Antibody substitutions against RNA polymerase subunit Rpo11

The target is DNA-directed RNA polymerase subunit Rpo11 from Halorubrum lacusprofundi: MELRVIEKTDTELRIEIAGEDHTFMNVLKGVLLETDDVAAATYDMNPEQSGGQTEPVLTVKSESGDPLDVLAEGAESITDRTGALRDAVKAA

The starting binder is an antibody Fv: VH: QVQLVQSGAEVKKPGASVKVSCKASGYNFDEYNMHWVRQAPGQGLEWMGRIRPAIGLTKYAPRLQDRVTMTRDTSTSTVYMELSSLRSEDTAVYYCARLYQGERDYWGQGTTVTVSS VL: DVVMTQSPLSLPVTLGQPASISCKSSQSLVDSSGRTYLNWFQQRPGQSPRRLIYWASKRGSGVPDRFSGSGSGTDFTLKISRVEAEDVGVYYCMQSRQYPYTFGQGTRLEIK

In silico complex, binder last:
Amino acid sequence: MELRVIEKTDTELRIEIAGEDHTFMNVLKGVLLETDDVAAATYDMNPEQSGGQTEPVLTVKSESGDPLDVLAEGAESITDRTGALRDAVKAA
Amino acid sequence: QVQLVQSGAEVKKPGASVKVSCKASGYNFDEYNMHWVRQAPGQGLEWMGRIRPAIGLTKYAPRLQDRVTMTRDTSTSTVYMELSSLRSEDTAVYYCARLYQGERDYWGQGTTVTVSS
Amino acid sequence: DVVMTQSPLSLPVTLGQPASISCKSSQSLVDSSGRTYLNWFQQRPGQSPRRLIYWASKRGSGVPDRFSGSGSGTDFTLKISRVEAEDVGVYYCMQSRQYPYTFGQGTRLEIK
């Protein structure tokens, strides 16, 4: 997975996430929207029309904190959830 | 041209419920949290909670969480605040507000709720 | 909850003179990125509140430059360099570092 920052302000991040699909992008959006530090999260699988990008683009508005740190929190939450699933499976 | 327009004044008896509406226009409703803040007569401001309109996710002030419910209708760009089991100390002006760091804040005109026997 | 304490609660000021309002928080309002989540609001008589200052020292859009905010950690100050008649009202600090958001008690500014 490669990341390319398209635009970043103190409160907003637009970032290209190369090599990911609709399933991953939707999970990431969902996790971000459940996070207190997020105000908004959206993604576009076909951003070609708006900016010449060919990979998925995520837009994050932070409620608090730096939007890059907020994105990293979202990614960590996914890791925690998949780890919890793995642990539950092992205990069954 | 961001505008927040609230429903009109209400008079209620103790034990009743009240539901205040806040209709948003002039921006993308799903892109900002909506906050509720109240002010008792001659008193300061009290944050009640907020709703994230995109998914309906709420956070409430702990003092109120057992009595307050916030909802939204995305088709009309409207948020609602319902307060149950009203007491005389719930007499206040109730504001909705779009509060986002680094951008201009917008407030509704306020809704006066009077709780009296 | 983060307790916000303002002083003074009543502030009579002569037109054209400076004014200063203090706000103290019961815990630090700084996050790991160094951003300080302290806001100042103004409420003129009969009006909805409006934000003057965010991030402790940043003026909101359209806010006159006679308003300035300073401080970090737990101690904050709002200053008005030269009070005008339109500045009459109540001033609130508010922390937005963590839920629940909490306000100070308010400082009533009056022209004497």

On the target, the site includes a helix end and loop (Leu32 to Val38), strand residues Ala39, Ala40, Lys61 and Ser62, and loops carrying Asp10, Thr11 and Glu63 to Asp66, with Asp69 nearby. Numbering is sequential along each chain and follows no antibody scheme. All structures and binding effects here are computed, so experiments could tell a different story. Each variant is built from and compared with the running best, initially the starting design.

1. What does heavy-chain Tyr100His do? The tyrosine hydrogen-bonds to the backbone of target Thr11 and Ser62 and touches Ala39 and Lys61. Predicted binding is essentially unchanged, so tyrosine stays. Histidine keeps the Ser62 bond and trades Ala39 for Glu63; gains and losses may cancel.

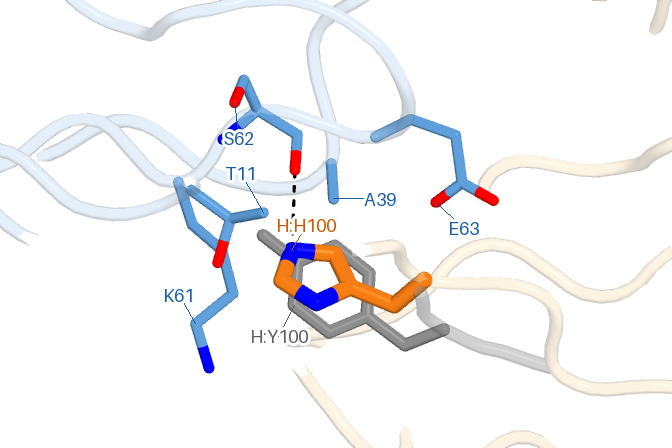
Heavy-chain Tyr100His (old side chain gray, new orange) with target Thr11, Ala39 and Lys61 to Glu63 (blue). Only one of the repeated predictions is pictured each time, with dashes for its possible hydrogen bonds; the text goes by what most predictions agree on, which may be fewer bonds.

2. How does heavy-chain Arg52Gly fare? The arginine hydrogen-bonds to the backbone of target Leu33, Thr35 and Val38. Predicted affinity falls sharply, and the variant cannot be placed reliably on the target. Glycine has no side chain to supply those bonds, a likely contributor.

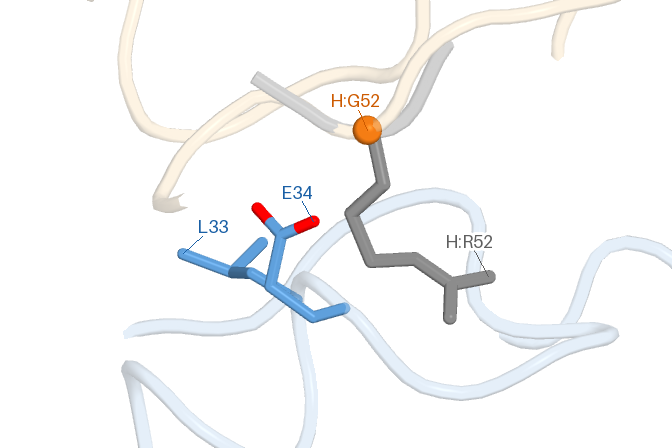
Heavy-chain Arg52Gly near target Leu33 and Glu34, with the old binder overlaid on the new pose.

3. What about heavy-chain Arg52Lys, at the same backbone contacts? Predicted binding is much stronger, making this the running best. Lysine preserves the bonds, and heavy-chain Ala54 now touches target Leu33. Its compact charged tip may fit the carbonyls at this helix end better than arginine's broad one.

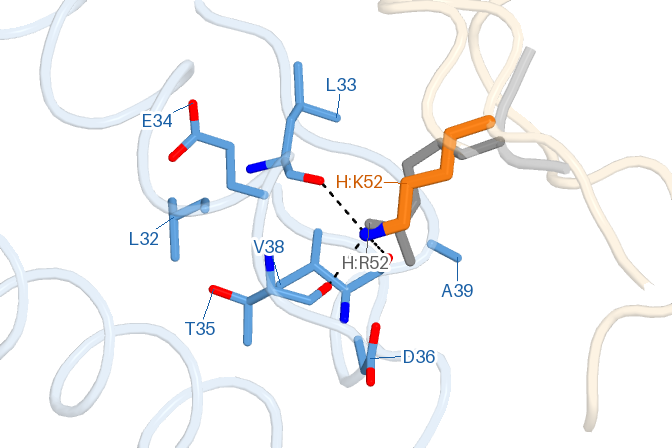
Heavy-chain Arg52Lys with target Leu33, Thr35 and Val38.

4. What happens when heavy-chain Lys52Phe replaces that backbone-bonding lysine? The substitution is predicted to destabilize the complex greatly, and no trustworthy bound arrangement emerges. A bulky ring without hydrogen-bond donors probably suits this polar niche poorly.

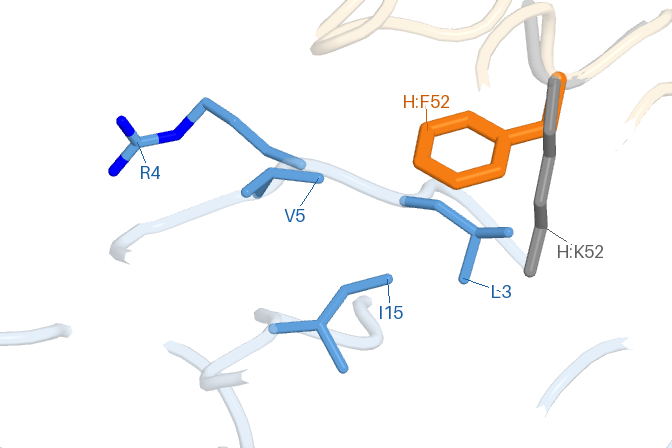
Heavy-chain Lys52Phe near target Leu3, Arg4, Val5 and Ile15, with the old binder overlaid on the new pose.

5. Where does heavy-chain Ile55Thr lead? The isoleucine rests against target Leu33 and Glu34. Predicted binding is reduced. Threonine reaches only Leu33, and heavy-chain Ala54 and Leu57 lose their helix contacts, suggesting that this patch prefers a larger nonpolar side chain.

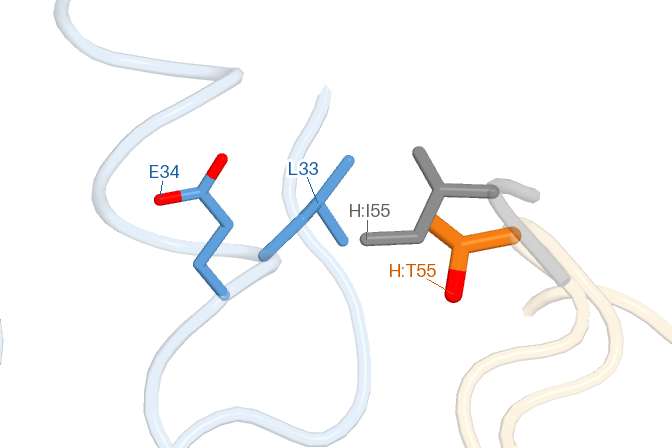
Heavy-chain Ile55Thr with target Leu33 and Glu34.

6. What does heavy-chain Tyr100His do alongside heavy-chain Lys52? The tyrosine still meets target Thr11, Ala39, Lys61 and Ser62. Predicted affinity rises, and histidine joins the running best. It hydrogen-bonds to Thr11 and the Ser62 backbone, while heavy-chain Glu31 gains a salt bridge to target Lys61. Since the same substitution was neutral before, its value appears to depend on heavy-chain position 52.

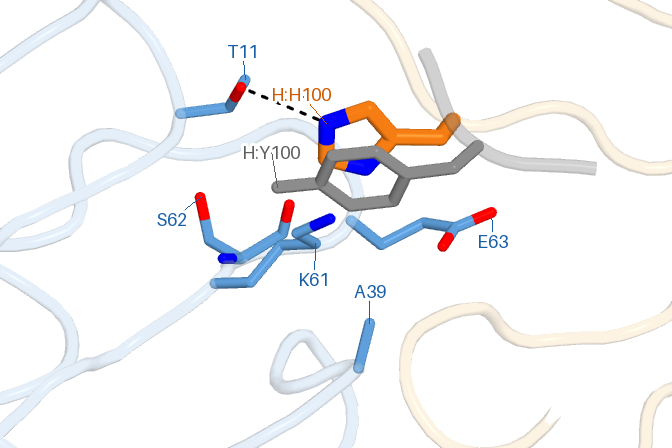
Heavy-chain Tyr100His with target Thr11, Ala39 and Lys61 to Glu63.

7. How does heavy-chain Gln101Glu compare? The glutamine touches target Ser64 and bonds backbone to backbone with Glu63. Predicted binding is far weaker. Both contacts persist, so the cost may come from added negative charge near target Glu63, or from contacts lost elsewhere.

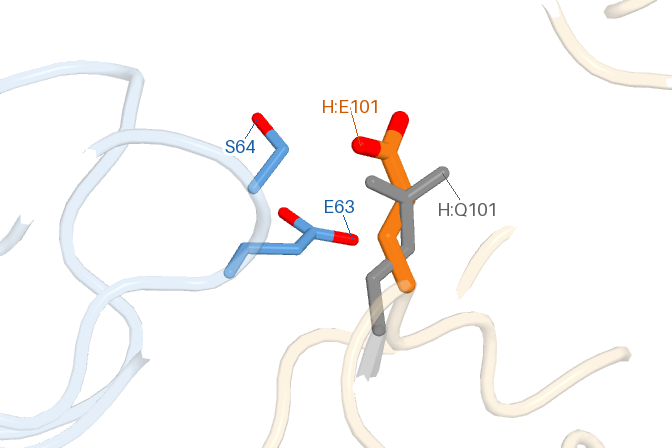
Heavy-chain Gln101Glu with target Glu63 and Ser64.

8. What comes of combining heavy-chain Asn33Met, Leu57Lys and Gln101Leu with light-chain Tyr99Ser? On the target, the asparagine contacts Ala39 and Glu63, the leucine Glu34, the glutamine Glu63 and Ser64, and the tyrosine Asp36. Predicted affinity holds about level, and the set is not kept. The new lysine forms a salt bridge with Glu34, perhaps offsetting the loss of the tyrosine's contacts and the asparagine's Glu63 hydrogen bond.

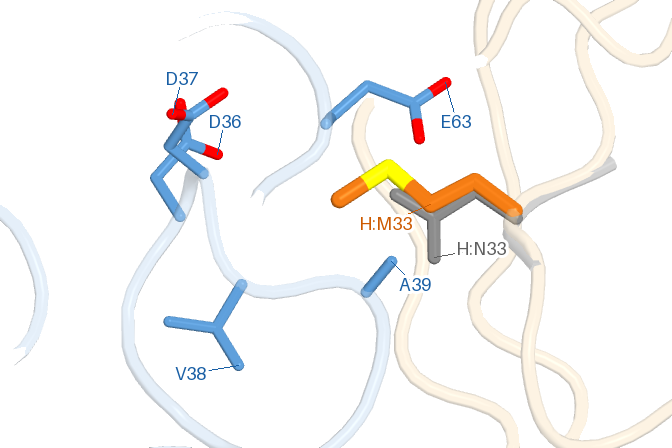
Heavy-chain Asn33Met with target Asp37, Ala39 and Glu63.

9. What follows from light-chain Arg35Lys? The arginine hydrogen-bonds to the backbone of target Asp10, Ser64 and Gly65. Predicted binding is about the same, and arginine stays. Lysine merely touches target Asp66, so those bonds may be dispensable or compensated by new ones from the heavy chain.

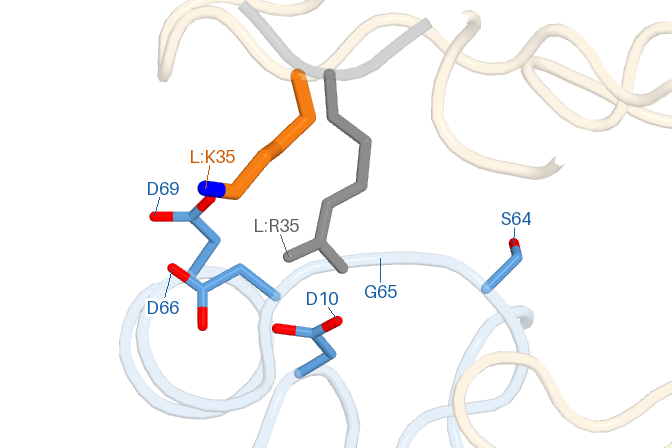
Light-chain Arg35Lys with target Asp10 and Ser64 to Asp66.

10. What is the effect of light-chain Ala56Val? The alanine makes no lasting contact with the target. The substitution is predicted to impair binding. Valine makes none either, so direct contacts do not explain the result, although heavy-chain Glu31 loses its salt bridge to target Lys61.

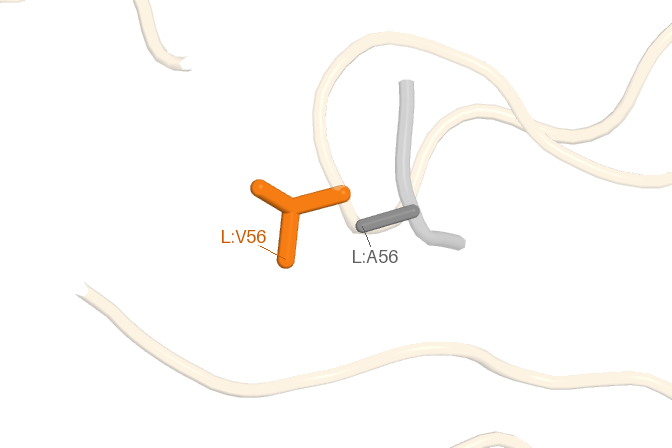
Light-chain Ala56Val, with no target residue near enough to show.

11. How does light-chain Tyr99Asn fare? The tyrosine lies against target Asp36 and hydrogen-bonds to its backbone. Predicted affinity falls steeply. Asparagine has no stable target contact, probably because it is too short. Serine also lost this contact in variant 8, where other substitutions may have masked the cost.

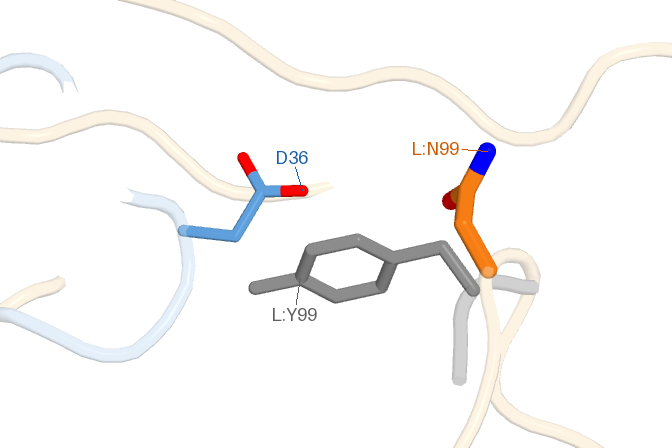
Light-chain Tyr99Asn with target Asp36.

12. What do heavy-chain Leu57Lys, Gln101Glu, Glu103Thr and Asp105Ser do together? The leucine touches target Glu34 and the glutamine Glu63 and Ser64; the glutamate grazes target Lys61, and the aspartate has no regular target partner. Predicted binding is slightly improved, and all four enter the running best. Heavy-chain Lys57 gains a salt bridge and backbone bond with target Glu34. Heavy-chain Glu101 keeps the glutamine's contacts, while Thr103 and Ser105 make no steady ones. Removing two acids and adding a lysine may offset the new glutamate's charge, but no single substitution can be credited.

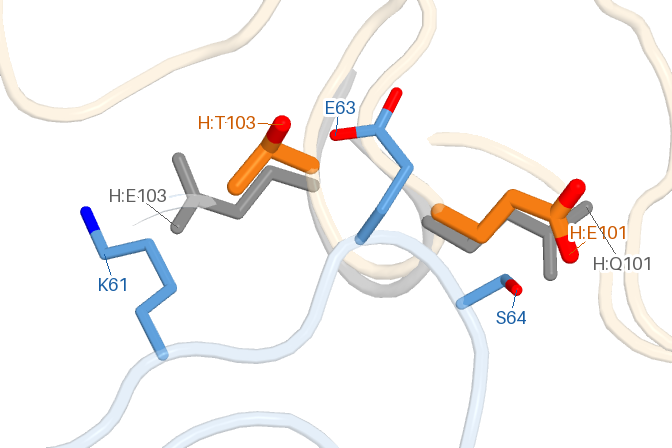
Heavy-chain Gln101Glu and Glu103Thr with target Lys61, Glu63 and Ser64.

13. What about heavy-chain His35Arg? The histidine hydrogen-bonds to target Glu63. This is predicted to destabilize the complex severely. Arginine does form a salt bridge with Glu63, but heavy-chain Lys52 and Lys57 lose bonds to the target helix, suggesting that its bulk shifts the interface.

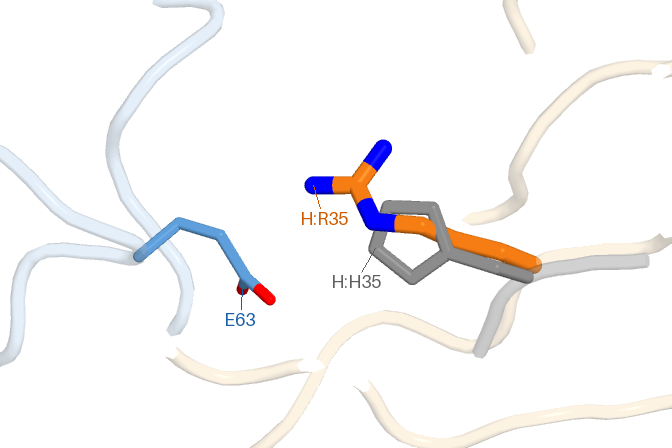
Heavy-chain His35Arg with target Glu63.

14. Where does heavy-chain Lys52Thr lead? The lysine bonds to the backbone of target Leu33, Thr35 and Val38. Predicted binding is roughly unchanged, and lysine stays. Threonine touches only target Ala39, but heavy-chain Lys57 switches to the Leu33 backbone. It may be standing in, an option the glycine and phenylalanine variants lacked.

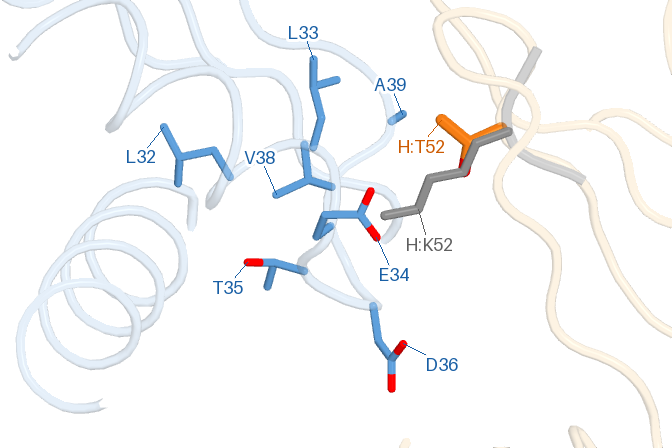
Heavy-chain Lys52Thr with target Leu33, Thr35, Val38 and Ala39.

15. What happens with heavy-chain His100Thr? The histidine bonds to target Thr11 and the Ser62 backbone and touches Lys61 and Glu63. Predicted binding is weaker. Threonine engages only Glu63 and seems too short to span the site.

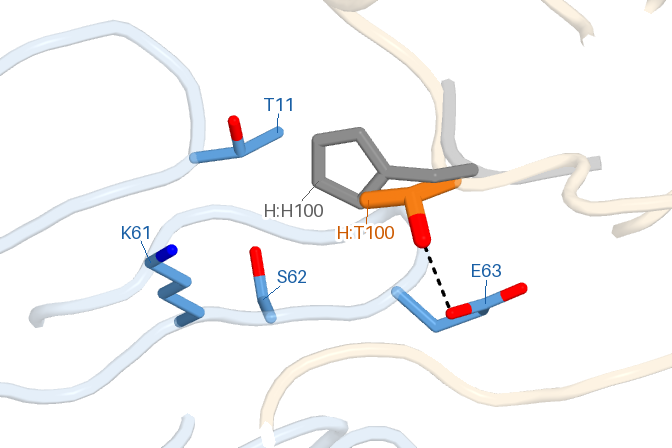
Heavy-chain His100Thr with target Thr11 and Lys61 to Glu63.

16. And heavy-chain His100Gln, starting from those same contacts? Predicted affinity barely moves, so histidine remains. Glutamine retains the backbone bond to target Ser62 and contact with Lys61 and Glu63, suggesting that polar reach matters more than a ring.

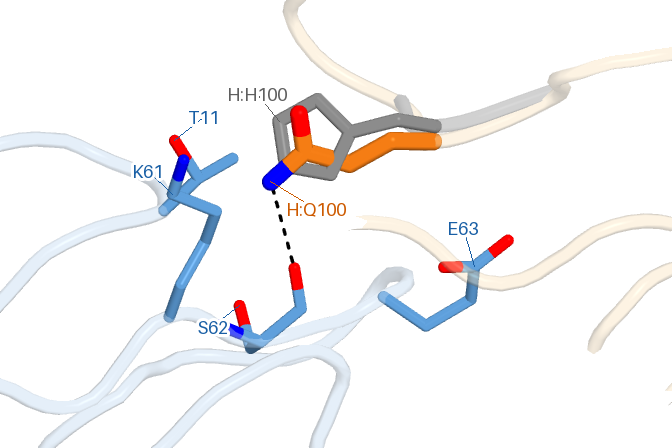
Heavy-chain His100Gln with target Thr11 and Lys61 to Glu63.

17. How does heavy-chain His100Tyr compare, replacing that same histidine? Predicted binding is reduced. Tyrosine touches more of the target, adding Ala39, but heavy-chain Glu31 loses its salt bridge to target Lys61. The larger ring may hinder that pairing.

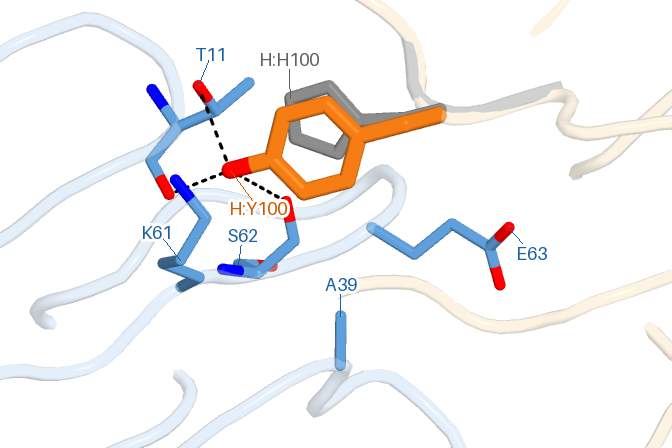
Heavy-chain His100Tyr with target Thr11, Ala39 and Lys61 to Glu63.

18. What results from heavy-chain Lys52Thr with light-chain Ser33Lys, Arg35Tyr and Ser96Leu? On the target, the lysine bonds around the helix end, the arginine bonds to Asp10, Ser64 and Gly65, and the serines brush Asp69 and Ser64, respectively. Predicted binding is little changed, and none is kept. Heavy-chain Thr52 touches target Ala39. Light-chain Lys33 pairs with target Asp69 and light-chain Tyr35 bonds to target Asp66, while light-chain Leu96 finds no steady partner. The new bonds may balance those lost.

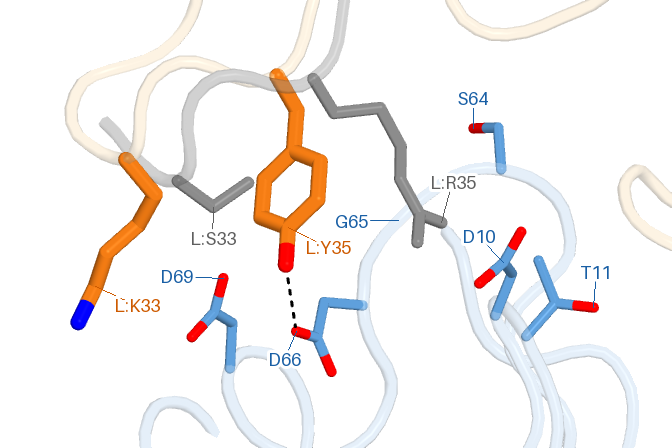
Light-chain Arg35Tyr and Ser33Lys with target Asp10, Ser64 to Asp66, and Asp69.

The best design overall is variant 12: VH: QVQLVQSGAEVKKPGASVKVSCKASGYNFDEYNMHWVRQAPGQGLEWMGRIKPAIGKTKYAPRLQDRVTMTRDTSTSTVYMELSSLRSEDTAVYYCARLHEGTRSYWGQGTTVTVSS VL: DVVMTQSPLSLPVTLGQPASISCKSSQSLVDSSGRTYLNWFQQRPGQSPRRLIYWASKRGSGVPDRFSGSGSGTDFTLKISRVEAEDVGVYYCMQSRQYPYTFGQGTRLEIK

It carries heavy-chain Arg52Lys, Leu57Lys, Tyr100His, Gln101Glu, Glu103Thr and Asp105Ser. Its interface is modelled with confidence, and its predicted binding is far stronger than the starting design's.

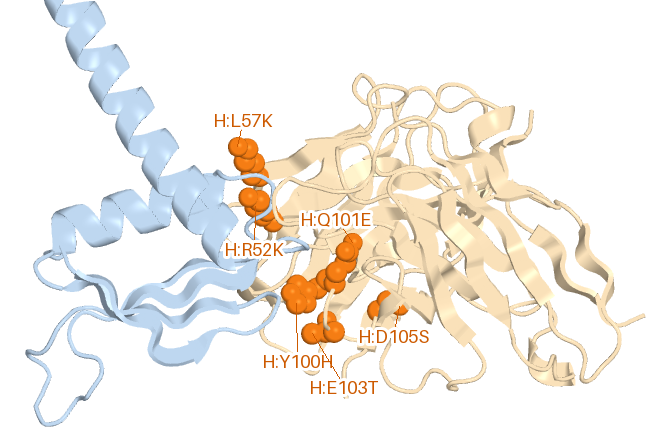
The final complex, with the target pale blue, the binder pale orange and side chains that differ from the start as orange spheres.

The predictions favor a binder that offers well-fitted hydrogen-bond donors to this acidic target's exposed backbone. At heavy-chain position 52, that means lysine facing target Leu33, Thr35 and Val38, though threonine is tolerated in a design with heavy-chain Lys57. At heavy-chain position 100, it means histidine or glutamine reaching target Ser62. They also favor nonpolar heavy-chain Ile55 against target Leu33, aromatic light-chain Tyr99 against target Asp36, and compact heavy-chain His35 beside target Glu63. Salt bridges complete the modelled interface, linking heavy-chain Arg50 and Lys59 to target Asp36, heavy-chain Lys57 to target Glu34, and heavy-chain Glu31 to target Lys61, though none was tested alone.

In the heavy chain, the predictions argue against glycine, phenylalanine or arginine at 52, threonine at 55 or 100, tyrosine at 100 once Lys52 is present, arginine at 35, and glutamate introduced alone at 101. In the light chain, they disfavor valine at 56 and asparagine at 99. An extra contact or salt bridge does not by itself raise predicted affinity, so weigh it against what the rest of the interface gives up.